Substitutions in a minibinder against a bacterial toxin 44 domain-containing protein

The binder covered a largely helical surface, bordered by loops and mixing aromatic with polar side chains, on a bacterial toxin 44 domain-containing protein from Bacillaceae. All structures and binding effects described here were computed, and none was measured.

Target sequence: MLSNTVKHFKYPNEVSKKIGWLLAEVIFTQWQVETAHFTSKNFKKNNNFAGQTCHPGLPLSSRGTVKPKSEGGYYIKYDDPIKGYVDFVLSHSRYDKVKTYKTANEQFKEKKDQEESK

Starting binder, 80 residues: NLSKKEFKNIIKKKLKKAQKPKLGKYISDKSIDHLIEAYPGDKDGLRYAKFYLQVIAEYTGLTEKDIDEVLELYKKIKNN

Co-folded model of the target and the binder:
């Protein structure tokens, strides 16, 4: 009965609580931008909210669709997009500095900078 | 009463007036439709919409006054 819009809107609150320090509005805004408002091929095929990329330590079974040739590599494919996003954020030290910020604006800008610097 | 189409046209006029580069990645017809459909009357939704608009203002040139006006109009959208 719930629309996709309502469903995606409620998940940022759940994810924010699971992560503990990442504000829900930051998560919502990232998801809107990174999934082309929940229409992107990566989101639909890989359950991937954030354009997260396979690294050598991941098993081959986690390889999703091929990234654009100019970038190379594979998107991560998740069975559970919520758990996948939470686990990725909590397992990567690049987000340690994001954790130190208390405002949504600071968190969003730092998170974007860390993810773009790869 | 304010229709979804009227609201969308007002936002587009503000974006055109702002005269900032490239909008397509961060705001599109679909993102405006999605924003409208997500949020009449939800307190969390208004907070998220405000932050989203503030973030894209960096790329679009919307002012804080523009954002405030959009949010006030957003509250006036009726189910058609």
């Amino acid at each position: 009965m719930l629309s996709n819009t309502v469903k995606h809107f409620k998940y940022p609150n759940e994810v924010s609580k699971k992560i503990g320090w990442l504000l829900a509005e930051v998560i919502f805004t990232q998801w809107q931008v990174e999934t082309a408002h929940f229409t992107s091929k990566n989101f639909k095929k890989n359950n991937n909210f954030a354009g997260q990329t396979c690294h050598p330590g991941l098993p081959l079974s986690s390889r999703g669709t091929v990234k654009p040739k100019s970038e190379g590599g594979y998107y991560i494919k998740y069975d559970d997009p919520i758990k996948g996003y939470v686990d990725f954020v909590l397992s990567h030290s690049r987000y340690d500095k994001v954790k130190t910020y208390k405002t949504a604006n600071e968190q969003f800008k730092e998170k974007k900078d860390q993810e773009e610097s790869k | 009463n304010l229709s979804k189409k009227e609201f969308k046209n007002i936002i587009k006029k503000k974006l055109k007036k702002a005269q900032k580069p490239k909008l397509g990645k961060y705001i599109s017809d679909k993102s405006i439709d999605h924003l409208i459909e997500a949020y009449p009357g939800d307190k969390d939704g208004l907070r998220y919409a405000k932050f989203y608009l503030q973030v894209i203002a960096e790329y679009t040139g919307l002012t804080e006054k523009d954002i405030d006006e959009v949010l006030e109009l957003y509250k006036k959208i009726k189910n058609n």

A script chose the substitutions, and each step was compared with the parent sequence, meaning the best design up to that point.

Step 1 combined Y26D and F51K. The binder's Y26 had rested on target V33, while F51, in its third helix, lay among target E25, V26, T29, A104, N105 and F108. The pair was computed to be unfavorable. No reliable complex emerged, perhaps because charges replaced rings suited to packing.

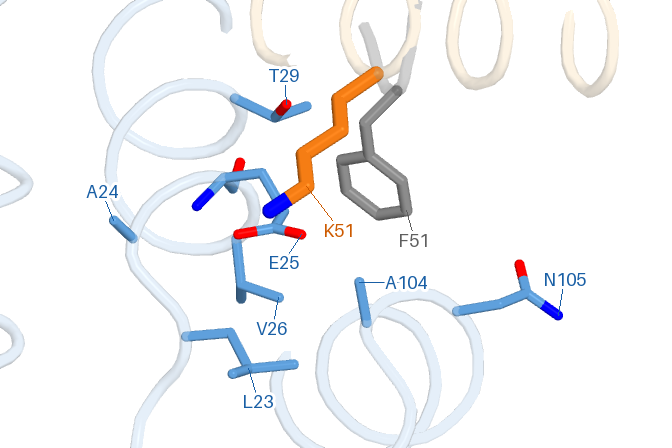
F51K overlaid on the parent's pose near target E25, V26, T29 and A104, with the old side chain gray, the new one orange and target residues blue. Only one of the repeated predictions is pictured each time, with dashes for its possible hydrogen bonds; the text counts only contacts that most of the models share.

Step 2 made Y39L, Y52F and V55F. Loop residue Y39 had grazed target F9; in the third helix, Y52 met target Q32, and V55 met T29 and F108. The variant scored below the parent and could not be placed with confidence. Crowding at position 55 was one possible cause.

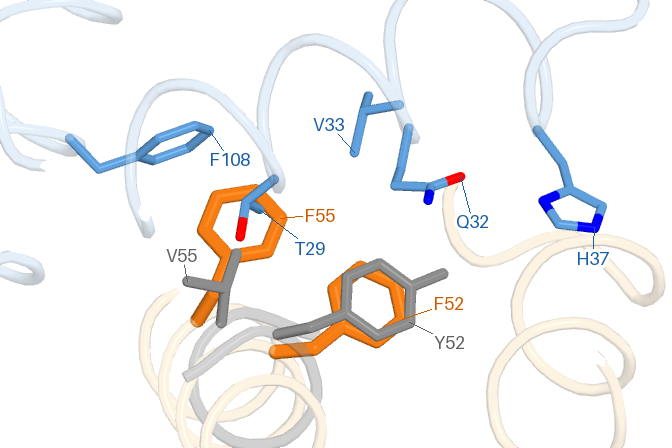
Y52F and V55F beside target T29, Q32 and F108.

In step 3, E6D, H34D and Y52L removed a first-helix glutamate without a steady partner, a second-helix histidine that hydrogen-bonded to target Q32 and touched F38, and the tyrosine against Q32. The modelled interaction got weaker and its geometry uncertain, possibly because both partners of Q32 changed together.

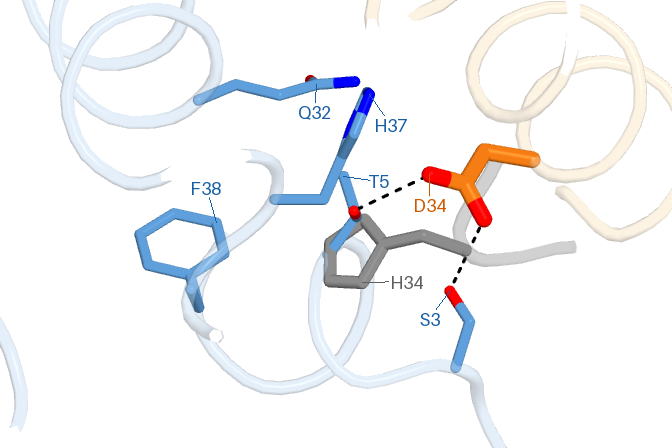
H34D near target Q32, H37 and F38.

Step 4 paired H34R, at that same histidine, with G45N, where the third helix brushed target F9. This was expected to reduce affinity. No convincing pose was found; either larger side chain may have been hard to accommodate.

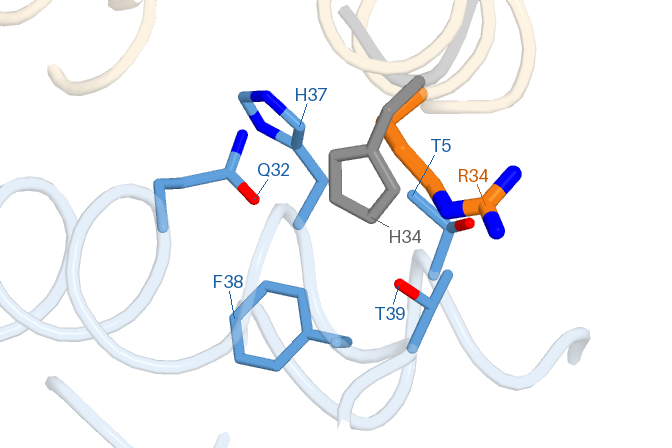
H34R with target Q32, H37 and F38.

Step 5 introduced F7Y, at a first-helix position without lasting target contact, and H34N, again replacing the partner of target Q32 and F38. The result scored above the parent and took its place. Y7 still had no steady partner, but N34 lay against target H37 and hydrogen-bonded to its backbone. A compact, neutral amide plausibly suited this loop, although its effect was not isolated.

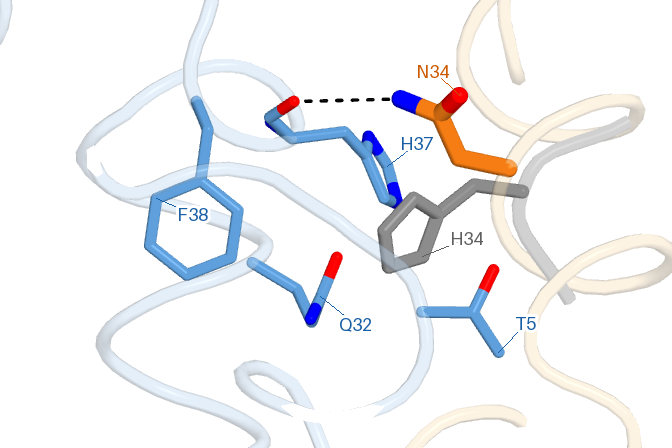
H34N alongside target Q32, H37 and F38.

Step 6 tried Y39Q and Y52Q. The binder's Y39 skimmed target F9, while Y52 now packed against target F28, T29 and Q32 and hydrogen-bonded to H37. The change was predicted to be severely damaging, leaving no dependable pose. Glutamine can hydrogen-bond, but probably could not replace the broad face of Y52.

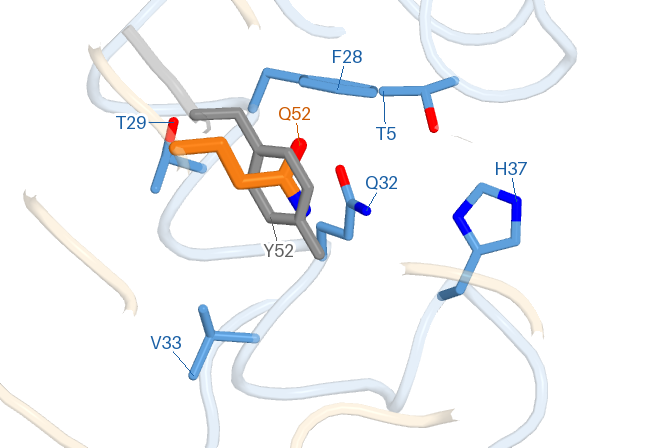
Y52Q among target F28, T29, Q32 and H37.

Step 7 brought together A38F, Y48I and F51I. A38, in the second helix, had touched target F9; Y48, in the third, covered target F9, A24, E25 and F28; and F51 occupied its site between V26 and F108. The modelled interaction got much weaker, with no settled arrangement. Branched isoleucines may have fitted poorly where flat rings had been.

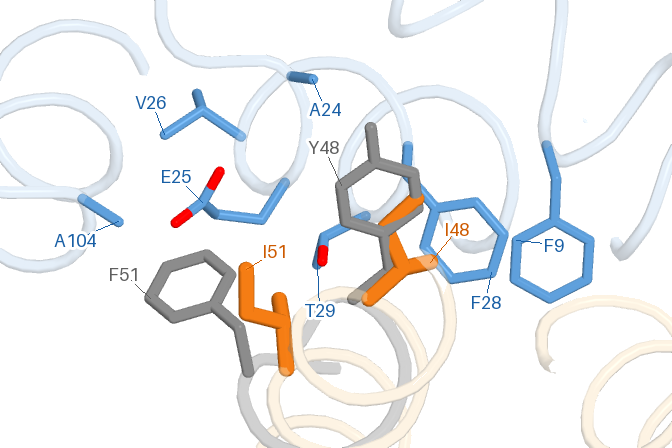
F51I and Y48I superimposed on the parent's pose near target A24, E25, V26 and F28.

Step 8, R47N with F51A, replaced the third helix's salt bridge to target E25 and the ring beside V26 and F108. It scored far below the parent and yielded no trustworthy complex. Losing both a charge pair and much nonpolar surface was a likely reason.

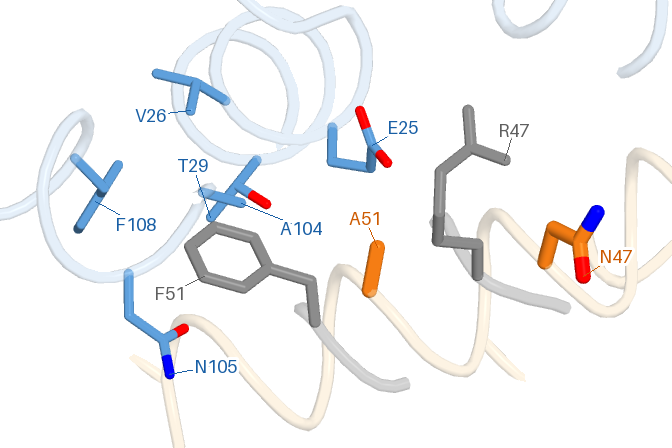
F51A and R47N facing target E25, V26 and F108.

In step 9, N34T altered the residue bonded to the target's H37 backbone, and F51V shortened the same well-packed phenylalanine. The combination was computed to be unfavorable, and the binder's position was unresolved. Both replacements may have lacked the necessary reach.

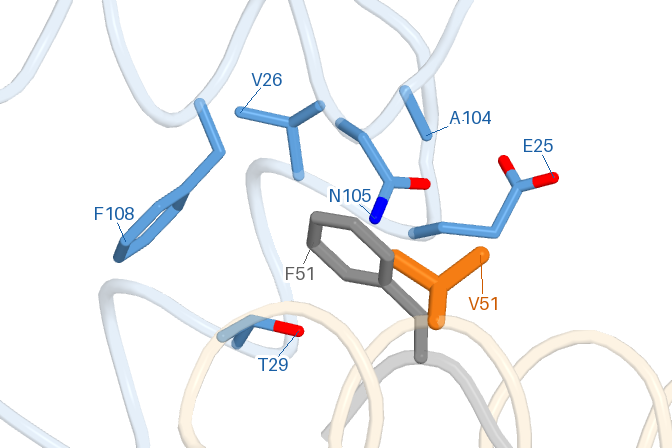
F51V near target V26, T29, A104 and F108.

Step 10 made R47L and Y52K, at the partner of target E25 and the ring spanning target F28 to H37. This was expected to reduce affinity sharply. No clear binding mode remained, perhaps because leucine cannot form a salt bridge and lysine offers no flat face.

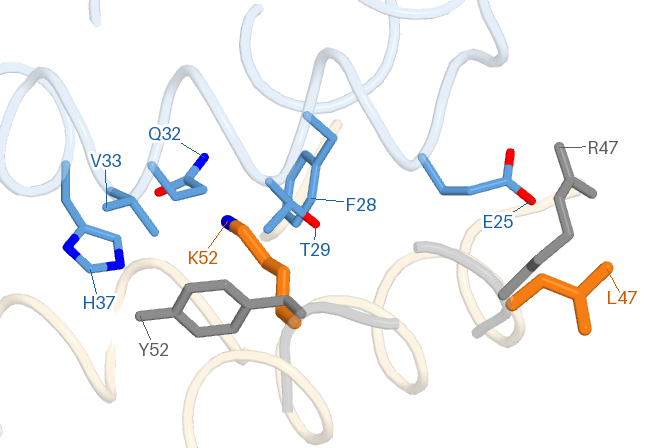
Y52K and R47L laid over the parent's pose beside target E25, F28, Q32 and H37.

Step 11 joined S31Y to F51Q. S31, in the second helix, had touched and hydrogen-bonded to target H37, while F51 lay against V26, F108 and their neighbors. The pair was predicted to be highly damaging and gave no credible pose. A polar amide may have been a poor replacement for the enclosed ring.

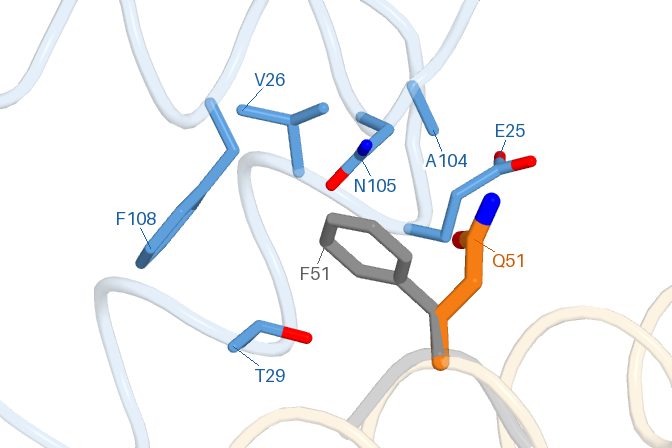
F51Q overlaid on the parent's pose near target V26, T29 and F108.

Step 12, F51Y with Y52F, added a hydroxyl to the ring against target V26 and F108 and removed one from the ring bonded to H37. The variant scored far below the parent, without a reliable placement. Aromatic character alone was evidently insufficient, though either hydroxyl change could have been responsible.

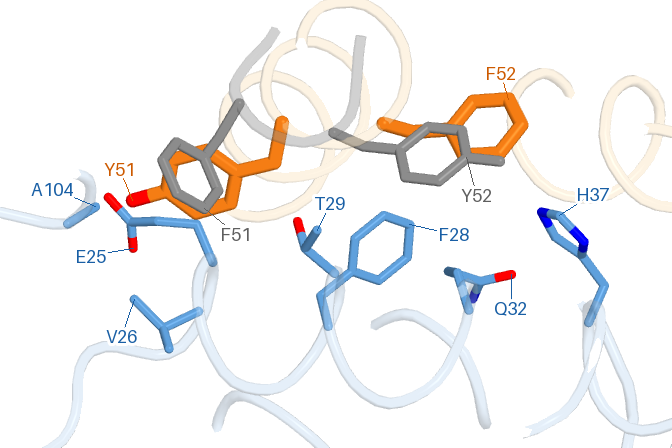
F51Y and Y52F superimposed on the parent's pose near target V26, T29, Q32 and H37.

Step 13 comprised Q19F, Y59K and G61D. Neither Q19 in the first helix nor G61 in a loop had a steady target partner, whereas Y59, in the third helix, hydrogen-bonded to target K112. The set was predicted to be advantageous and became the parent sequence. F19 only grazed target H37, D61 made no lasting contact, and K59 put a positive charge near the positive K112. These contacts did not explain the gain.

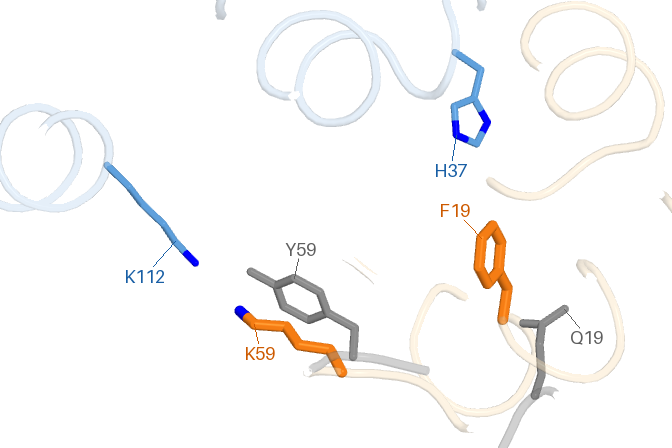
Y59K and Q19F with target K112 and H37.

Step 14 tested N34F and Y48H, replacing the amide bonded to the target's H37 backbone and the ring over F9, A24, E25 and F28. The modelled interaction got weaker. F34 lost H37 and merely brushed target F9, while H48 kept A24, E25 and F28 but lost F9. The binder's R47 gained packing against E25, apparently too little to offset the missing hydrogen bond and smaller ring.

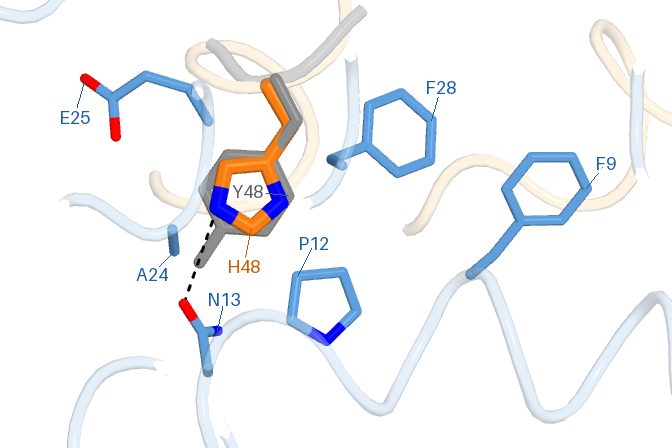
Y48H beside target F9, A24, E25 and F28.

In step 15, L35E and Y52K changed a second-helix leucine resting on target H37 and the tyrosine bonded to it. They were computed to be strongly unfavorable, and no pose could be trusted. Burying charges in place of these packing groups was probably costly.

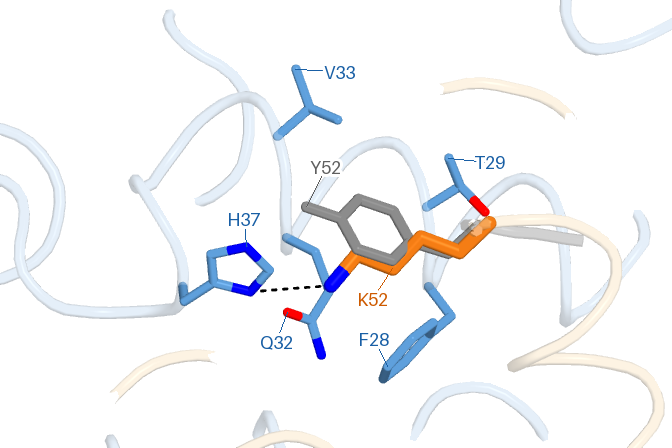
Y52K near target F28, Q32 and H37.

Step 16 made A38S, at an alanine now against target H8 and F28, and R47E, at the salt bridge to target E25. The variant scored well below the parent and had no well-defined complex. Repulsion between the two glutamates was a plausible cause, though the serine may have contributed.

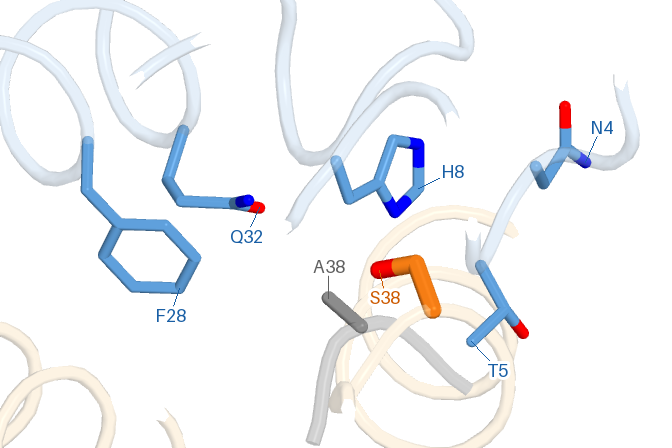
A38S laid over the parent's pose near target H8 and F28.

Step 17 applied D42P in a loop and D44Y in the third helix. Neither aspartate had a steady target contact in this parent, although D44 had originally hydrogen-bonded to target N13. The pair was expected to reduce affinity greatly, and the docking became uncertain. Direct contacts offered no explanation; the start of the helix may have been disturbed.

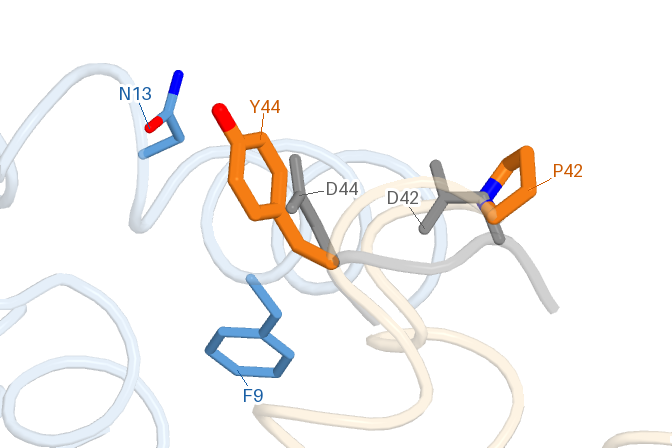
D44Y and D42P with target F9 and N13.

Step 18 combined K8E and I10M, first-helix positions without persistent target partners, with K30E, where the second helix touched target T39. It was computed to be unfavorable. E8 and M10 remained unengaged, and E30 met both H37 and T39, but the pose shifted. The binder's L35 moved from target H37 to F28, R47 gained packing on E25, and Y48 lost F9. The cause of the decline was unclear.

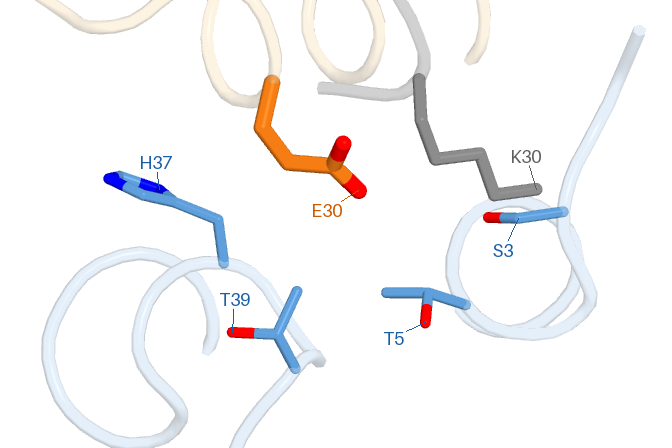
K30E near target H37 and T39, with the old binder laid onto the new pose.

Step 19 made S31Q and Y39L. The serine had packed and hydrogen-bonded against target H37, whereas the loop tyrosine no longer had a steady partner. The pair was expected to enhance affinity greatly and was kept. Q31 stayed against H37 and hydrogen-bonded to the backbone of target A36, while L39 settled on F28. The binder's I27, L35 and R47 gained packing on target H37, F28 and E25 respectively, although Y48 lost F9 and Y52 lost T29. A longer polar reach and nonpolar cover for F28 probably helped, but neither substitution was tested alone, and Y39L had also appeared in the lower-scoring step 2.

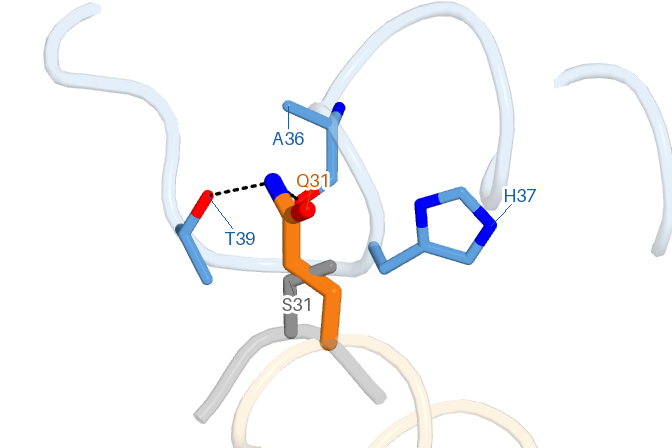
S31Q beside target A36, H37 and T39.

That variant was the best overall, with a confidently modelled interface and a predicted interaction far stronger than the starting design's. It carried F7Y, Q19F, S31Q, H34N, Y39L, Y59K and G61D.

Final binder: NLSKKEYKNIIKKKLKKAFKPKLGKYISDKQIDNLIEALPGDKDGLRYAKFYLQVIAEKTDLTEKDIDEVLELYKKIKNN

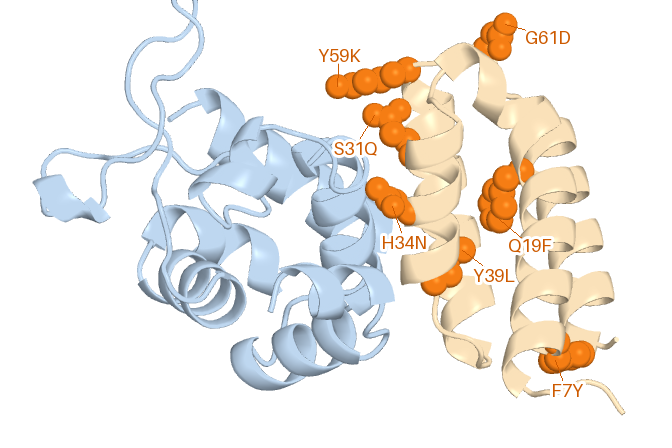
The final complex, with the target pale blue, the binder pale orange and side chains that differ from the start as orange spheres.

The predictions favored a third helix presenting R47 to target E25, Y48 to A24, E25 and F28, F51 to the site between V26 and F108, Y52 to Q32 and H37, and a compact V55 to T29 and F108. They also favored neutral amides at binder positions 31 and 34 for the backbone of the target's A36–H37 loop, with nonpolar I27 against H37 and L35, A38 and L39 over F28.

The changes to avoid, by these predictions, were removing the positive charge at 47, replacing the rings at 48, 51 or 52, even with other aromatics, and disturbing the aspartates at 42 and 44 together. Every step changed several residues, so these preferences remained inferences from combinations.